# Shaping a minibinder along the strands of 7,8-dihydroneopterin aldolase

An exposed protein strand offers backbone hydrogen bonds that almost any amino acid can make, so the chemical problem is choosing side chains that suit the surrounding surface. On 7,8-dihydroneopterin aldolase from Alphaproteobacteria, that surface mixed nonpolar patches with positive and negative charges. A 67-residue minibinder met it with two strands and two helices. All structures and binding effects here were computed from a model's assessment of the interface, and none was measured.

Target sequence: MKSSGPSELGVVMRPGHMIRRPTRPSATRTDKPSSTKAVSTRIFVKSLMVEAECGVYAHEKGRRRPLVVDLEVEIDPAVRVGSDALAETVDYDALVAHVRAVASGEHLHLIETFAEKVCEAVLGDARIVKVKLRVEKPGAVPGAACSGVELERTR

Starting binder: GYEIPVVYRDSRGLLRRFFISSPTSDPLEMVELGRRYALRRFRGNPRLMAQARRAFRRLREEVERAQ

Backbone model:
Amino acid sequence: MKSSGPSELGVVMRPGHMIRRPTRPSATRTDKPSSTKAVSTRIFVKSLMVEAECGVYAHEKGRRRPLVVDLEVEIDPAVRVGSDALAETVDYDALVAHVRAVASGEHLHLIETFAEKVCEAVLGDARIVKVKLRVEKPGAVPGAACSGVELERTR
Amino acid sequence: GYEIPVVYRDSRGLLRRFFISSPTSDPLEMVELGRRYALRRFRGNPRLMAQARRAFRRLREEVERAQ
């Protein structure tokens, strides 16, 4: 079977994750609501800090620690809202609530599991067609600012 | 600073990804940090540990040539 992506482990080195991620471009571009061009709406939750119990070491059990979450969702272009009603759009507070619900749960050994659970919860909303998630675990590696996972799911 | 995304296939064949990020300005130090983390992460999985050793060896060589 041919699958996308590498068959063996791959690594690259790149510039560190920039603090100056373009948060301004997440502001709605001035696209017309009834445009015949498909417009992909993206909603960002940036630098959300949550306290979660995670890790495989004994000293980590029973102890909550900060995780930093960046979450981006892409809304199905076919979903066109005819009004400015919050109930007709993806709710930013609901996205944050998903992250916090997973963070408040049982101890997780791997932050990948945390990320997968968040992704599953977010994709429960059929209007969402893509999720990008980055979870940082500050101070996990001596000499490094953080370690973490990035997860991308397309419906 | 530098970041090293690591992309690999888990035991079920699913594509997985994690990264290590550091403010260091020393790219060889960054390679070593990434290597140590990946090997620790894959402890108990000899196949992924071997893949990680090979991948980071190549990355180190690339960094050395660029200097």

The binder's first strand ran along target G10 to G16, and its second along target A145 to E150. Below, residues belong to the binder unless marked as the target's.

## The paired strands and their neighbors

The first variant carried V7S, at a first-strand valine whose backbone hydrogen-bonded to target G10. The change was a predicted gain for binding and was kept. Serine preserved that bond, while I4 lost its contact with target V11. Elsewhere, R17 gained a backbone bond to target E150, and I20 and L33 settled against target A144. The benefit may have come from a better-seated second strand.

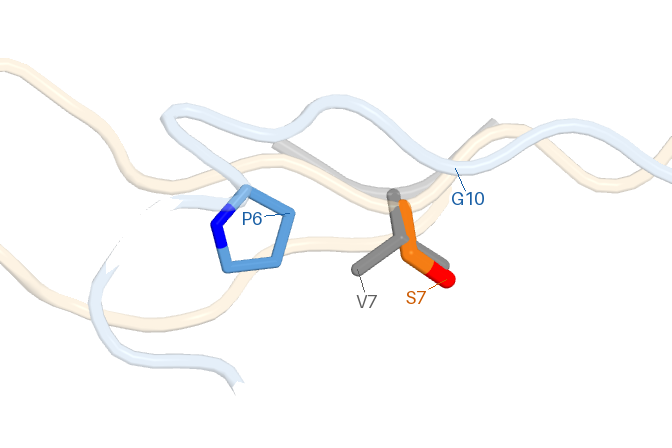
V7S near target P6 and G10, with the old side chain gray, the new one orange and target residues blue. Each close-up shows one of several predicted models, with close polar atoms joined by dashes; some don't hold up in repeat predictions, and the text doesn't count them.

Next came S21A with R41G. S21 paired with the backbone of target A145 and C146, and R41, in the first helix, formed a salt bridge with target E112. Adding these changes was expected to weaken binding, so they were dropped. A21 kept the pairing, but G41 had no lasting contact. The missing salt bridge or glycine's flexibility could explain the result, although neither change was tested alone.

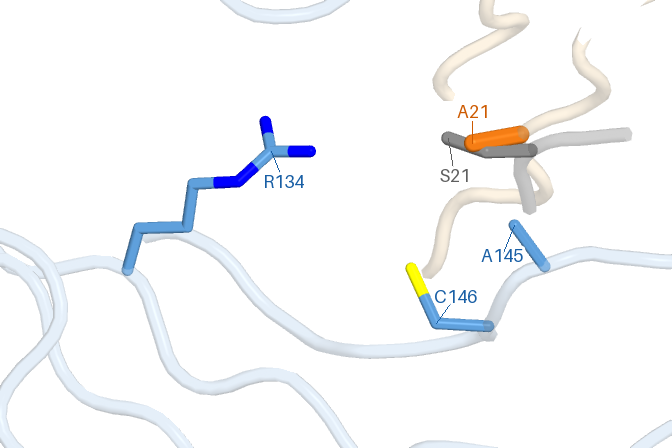
S21A beside target R134, A145 and C146.

F19W was combined with P27R. On the second strand, F19 lay against target R134, E136 and S147 through E150, with a backbone bond to target G148. P27 only grazed target M13. The computed verdict was strongly unfavorable, and the binder could not be placed reliably. Tryptophan may have been too bulky, though the arginine could also have contributed.

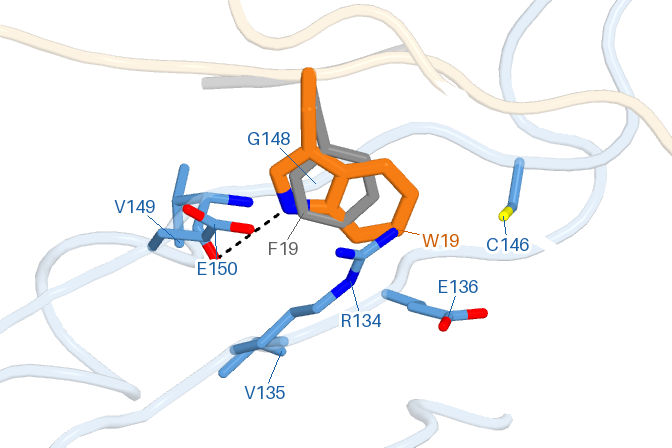
F19W among target R134, E136, G148, V149 and E150.

Another variant joined I4V, at a strand residue resting on target M13, with P23R, at a loop residue resting on target A145. The pair was a modelled gain and joined V7S in the best design so far. V4 still met the methionine, R23 only brushed the alanine, and R9 gained a hydrogen bond to the backbone of target P6. These small shifts did not clearly explain the improvement or show which change supplied it.

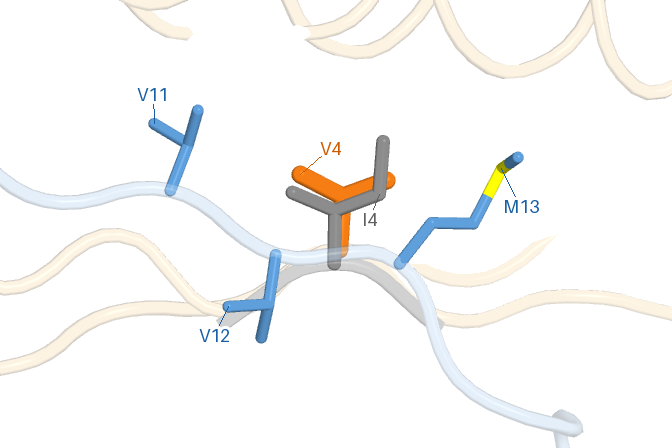
I4V alongside target V11, V12 and M13.

E3Y and S7L both altered the first strand. E3 lay against target R14, paired with its backbone and formed salt bridges with target R14 and R134, despite the like charge of target E150 nearby. S7 bonded to the backbone of target G10. Together the changes were predicted to make binding far weaker. No dependable binding arrangement emerged, perhaps because the acid was gone or the larger side chains crowded the strand.

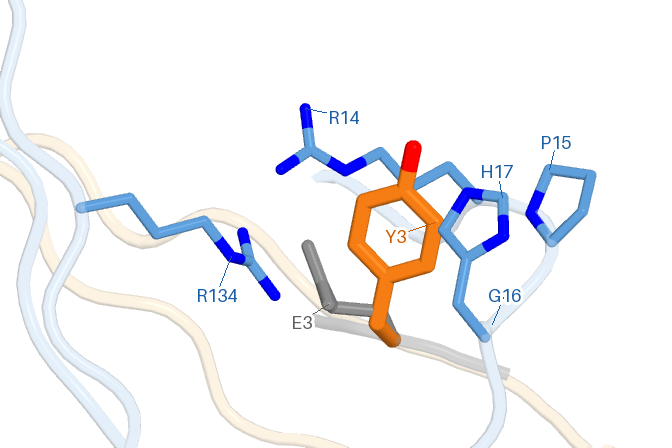
E3Y laid onto the earlier design's pose, near target R14, H17 and R134.

## The helices and the strand side chains

R9I removed an arginine that hydrogen-bonded to the backbone of target P6, while A55P replaced a second-helix alanine touching target V11. The predicted verdict was unfavorable. I9 made only glancing contact, and Q51 lost its bond to the backbone of target L9, although P55 touched target L9 and V11 and R58 gained a salt bridge with target E8. Proline may have distorted the helix, but its effect could not be separated from that of R9I.

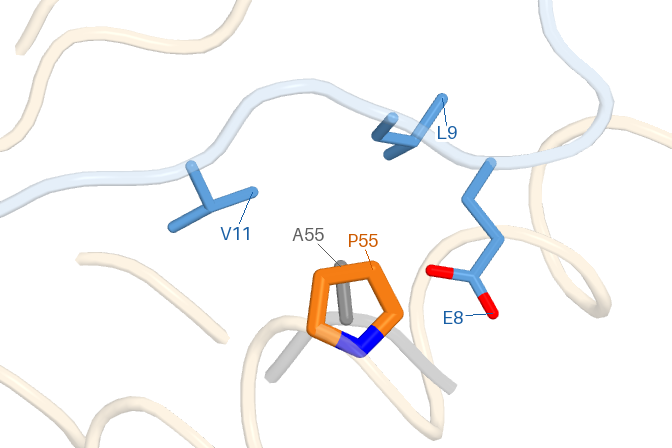
A55P near target E8, L9 and V11.

E3W, on its own, replaced the glutamate that bridged target R14 and R134. It was a large computed loss, leaving the binder's position uncertain. A bulky, neutral ring probably made a poor substitute for an acid between arginines.

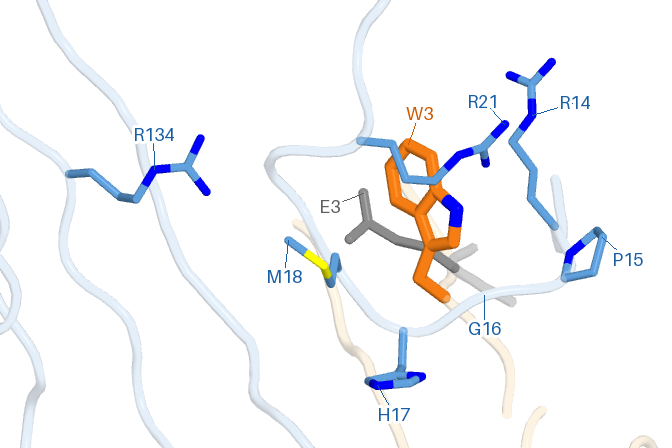
E3W with target R14, H17, M18, R21 and R134.

L33I changed a first-helix leucine that sat against target A144. The swap was expected to weaken binding. I33 merely skimmed target G143, and I20 lost its contacts with target V141 and A144. Isoleucine branches closer to the backbone than leucine, and that difference in shape apparently loosened the neighboring packing too.

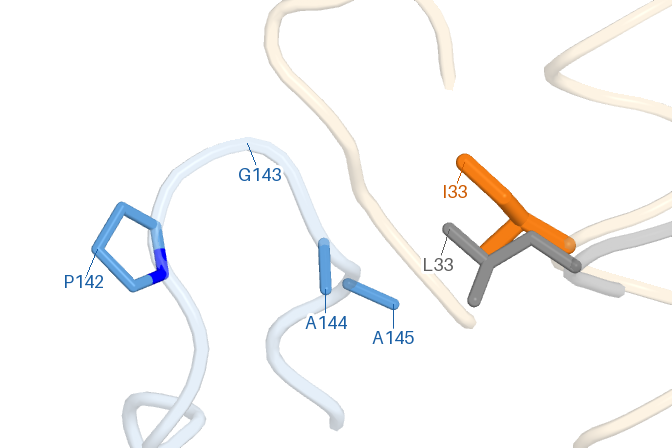
L33I beside the target stretch from P142 to A145.

R41E and F42A altered adjacent helix residues, one forming the salt bridge to target E112 and the other covering target L9. The modelled verdict was strongly unfavorable. Neither replacement held a steady contact. R16 switched from target E116 to target E112, L48 replaced Q51 in packing against target L9, and R9 lost its bond to target P6. Charge repulsion and the loss of a large nonpolar group were both plausible causes.

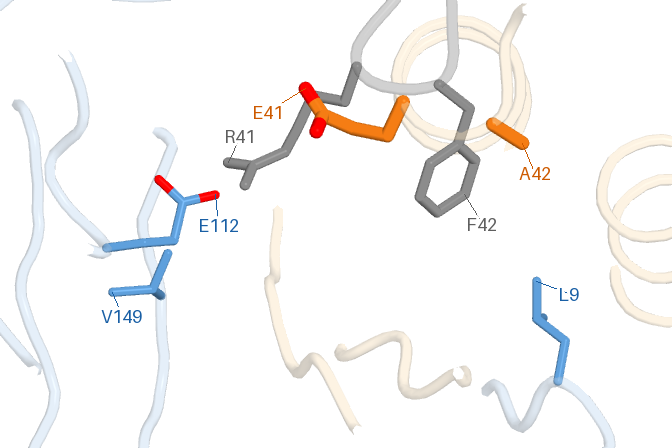
R41E and F42A with target L9, E112 and V149.

F19Y added only a hydroxyl to the ring lying across target R134, E136 and S147 through E150. This was a large predicted loss, with no trustworthy placement of the binder. The site may have lacked room or a hydrogen-bond partner for the hydroxyl. A tight fit would also agree with the earlier tryptophan variant.

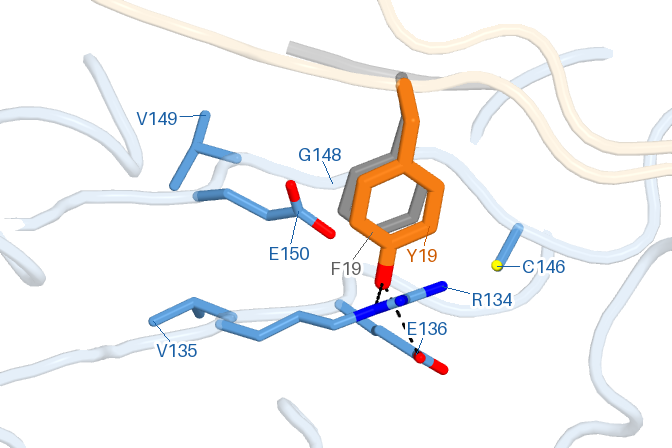
F19Y among target R134, E136, G148, V149 and E150.

## Around target V12 to R14 and A145 to C146

R23E reversed the charge of a loop residue lightly touching target A145, and V31I enlarged a helix residue against target M13. Adding them was predicted to leave binding about the same, and they were not kept. Both positions retained their contacts, while P27 moved against target M13. Neither residue had been in a salt bridge with the target, which may explain why even a charge reversal was tolerated.

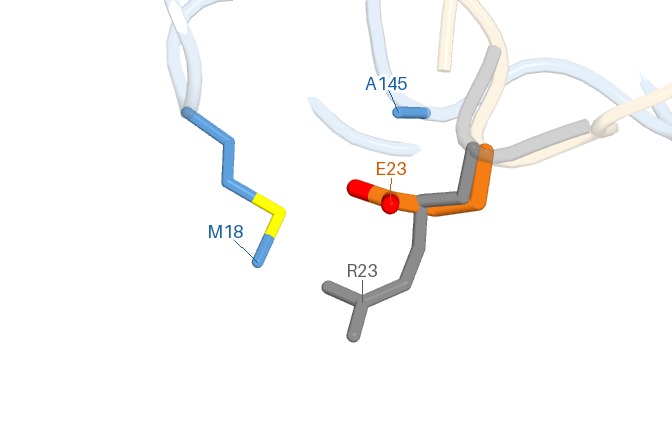
R23E near target M18 and A145.

P5S and S21V changed one residue in each strand. P5 touched target V12 and R14 and shared a backbone bond with the former. S21 paired with target A145 and C146, its side chain also bonding to the latter's backbone. The computed verdict was favorable, and this became the best design so far. Backbone pairing survived at both positions, and V21 now packed against target C146, although position 5 lost its packing and V6 lost contact with target V11. Valine suits strands, and replacing proline restores a backbone NH, so either change could have helped.

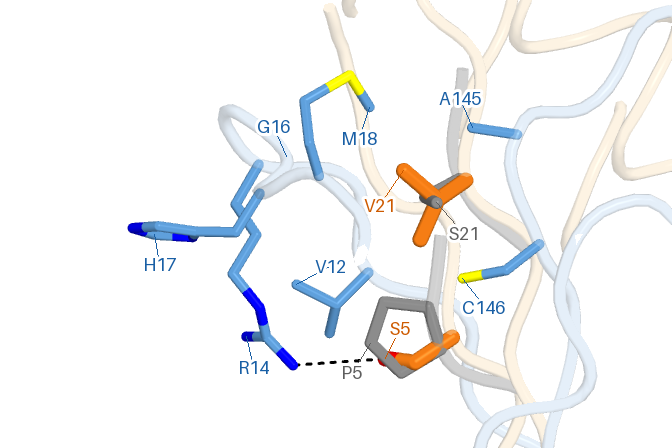
S21V and P5S with target V12, R14, H17, A145 and C146.

E3D shortened the acid that lay along target R14 and bridged to target R14 and R134. It was a predicted loss for binding. Aspartate kept the salt bridges and backbone bond but no longer packed against target R14, while R40 gained a hydrogen bond to target Y57. Glutamate's extra methylene therefore seemed to matter along with its charge.

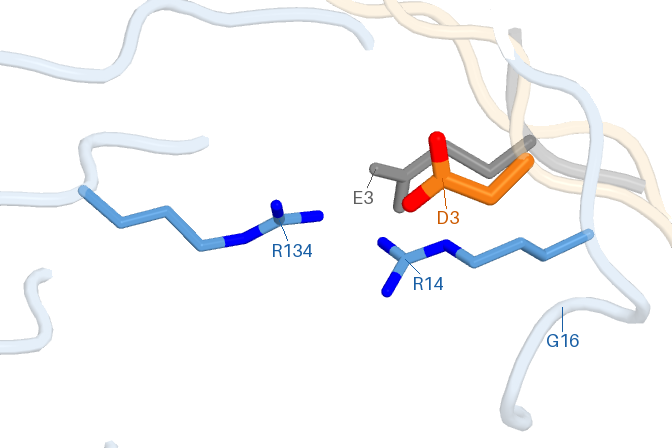
E3D beside target R14, G16 and R134.

S5T came with L14R. S5 paired with the backbone of target V12, while L14 had no persistent target contact. The changes were expected to make little difference to binding and were left out. T5 kept the pairing, and R14 of the binder only just reached target E116. Both side chains probably contributed little directly to the interface.

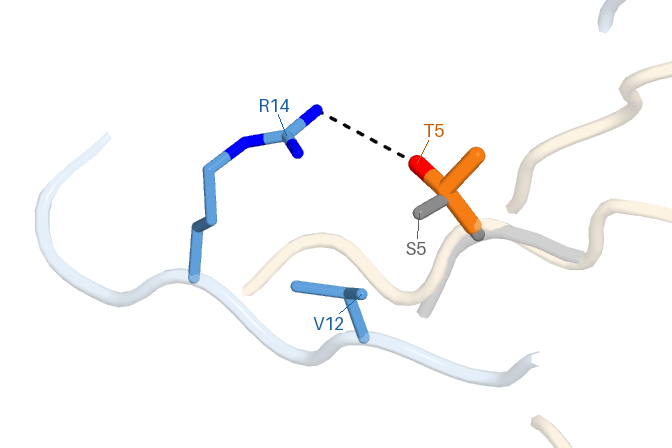
S5T alongside target V12 and R14.

E3R reversed the charge facing target R14 and R134, and S22E replaced a serine that hydrogen-bonded to the backbone of target G143. The predicted verdict was strongly unfavorable, and no reliable complex emerged. Repulsion among the arginines was a likely cause, though losing the serine's bond may have added to it.

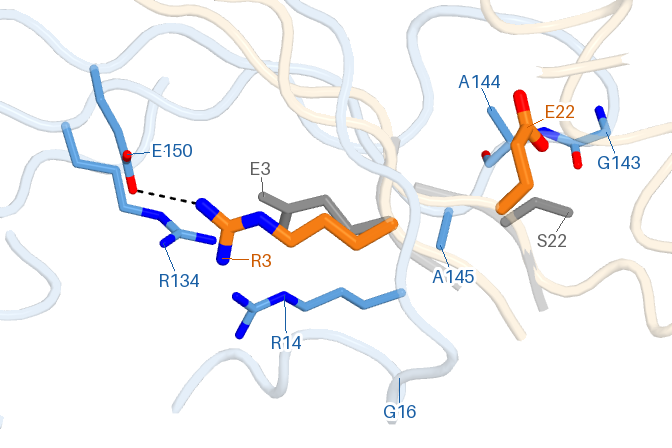
E3R and S22E with target R14, R134, G143 and E150.

E3L put a nonpolar residue in place of the same bridging glutamate, while L48K changed a helix residue at the fringe of target L9. The pair was a modelled loss. K48 stayed peripheral, and L3 kept the backbone bond and touched target H17 but made no salt bridges. Y2, V6 and V21 gained packing against target P15, V11 and H17, respectively, while Q51 lost its bond to target L9. The added packing apparently could not replace the lost polar interactions.

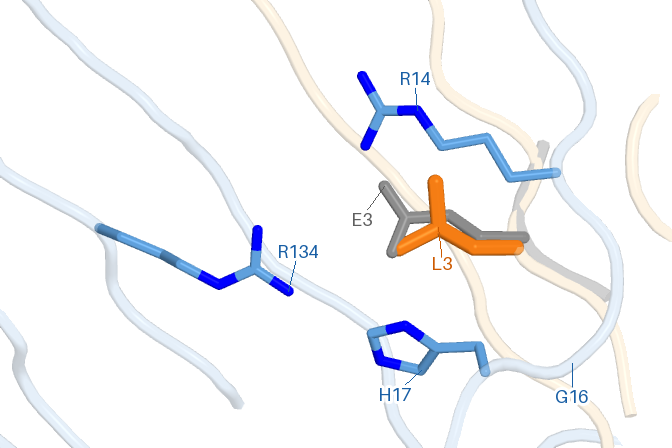
E3L near target R14, G16, H17 and R134.

## The whole interface

The best design overall carried I4V, P5S, V7S, S21V and P23R. It was predicted to bind far better than the starting design, with a confidently modelled interface.

Final binder: GYEVSVSYRDSRGLLRRFFIVSRTSDPLEMVELGRRYALRRFRGNPRLMAQARRAFRRLREEVERAQ

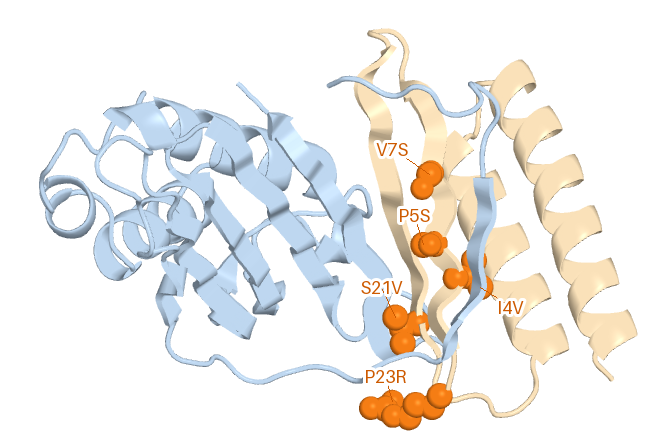
The final complex, with the target pale blue, the binder pale orange and side chains that differ from the start as orange spheres.

The predictions favored a binder that paired its backbone with both target segments and kept glutamate at position 3 and phenylalanine at position 19. Glutamate offered charge and reach toward target R14 and R134, while phenylalanine fitted the surface around target G148. Even the close substitutes aspartate and tyrosine fared worse, tyrosine by a wide margin.

Along the strands, the predictions favored serine at 7 and, as pairs, serine at 5 with valine at 21 and valine at 4 with arginine at 23. In the helices, they supported leucine at 33 against target A144. Less directly, they supported arginine at 41 opposite target E112 and phenylalanine at 42 over target L9. They argued against bulky, neutral or positive residues at 3, larger rings at 19 and isoleucine at 33, and, from combined changes only, against glycine or acid at 41 and proline at 55.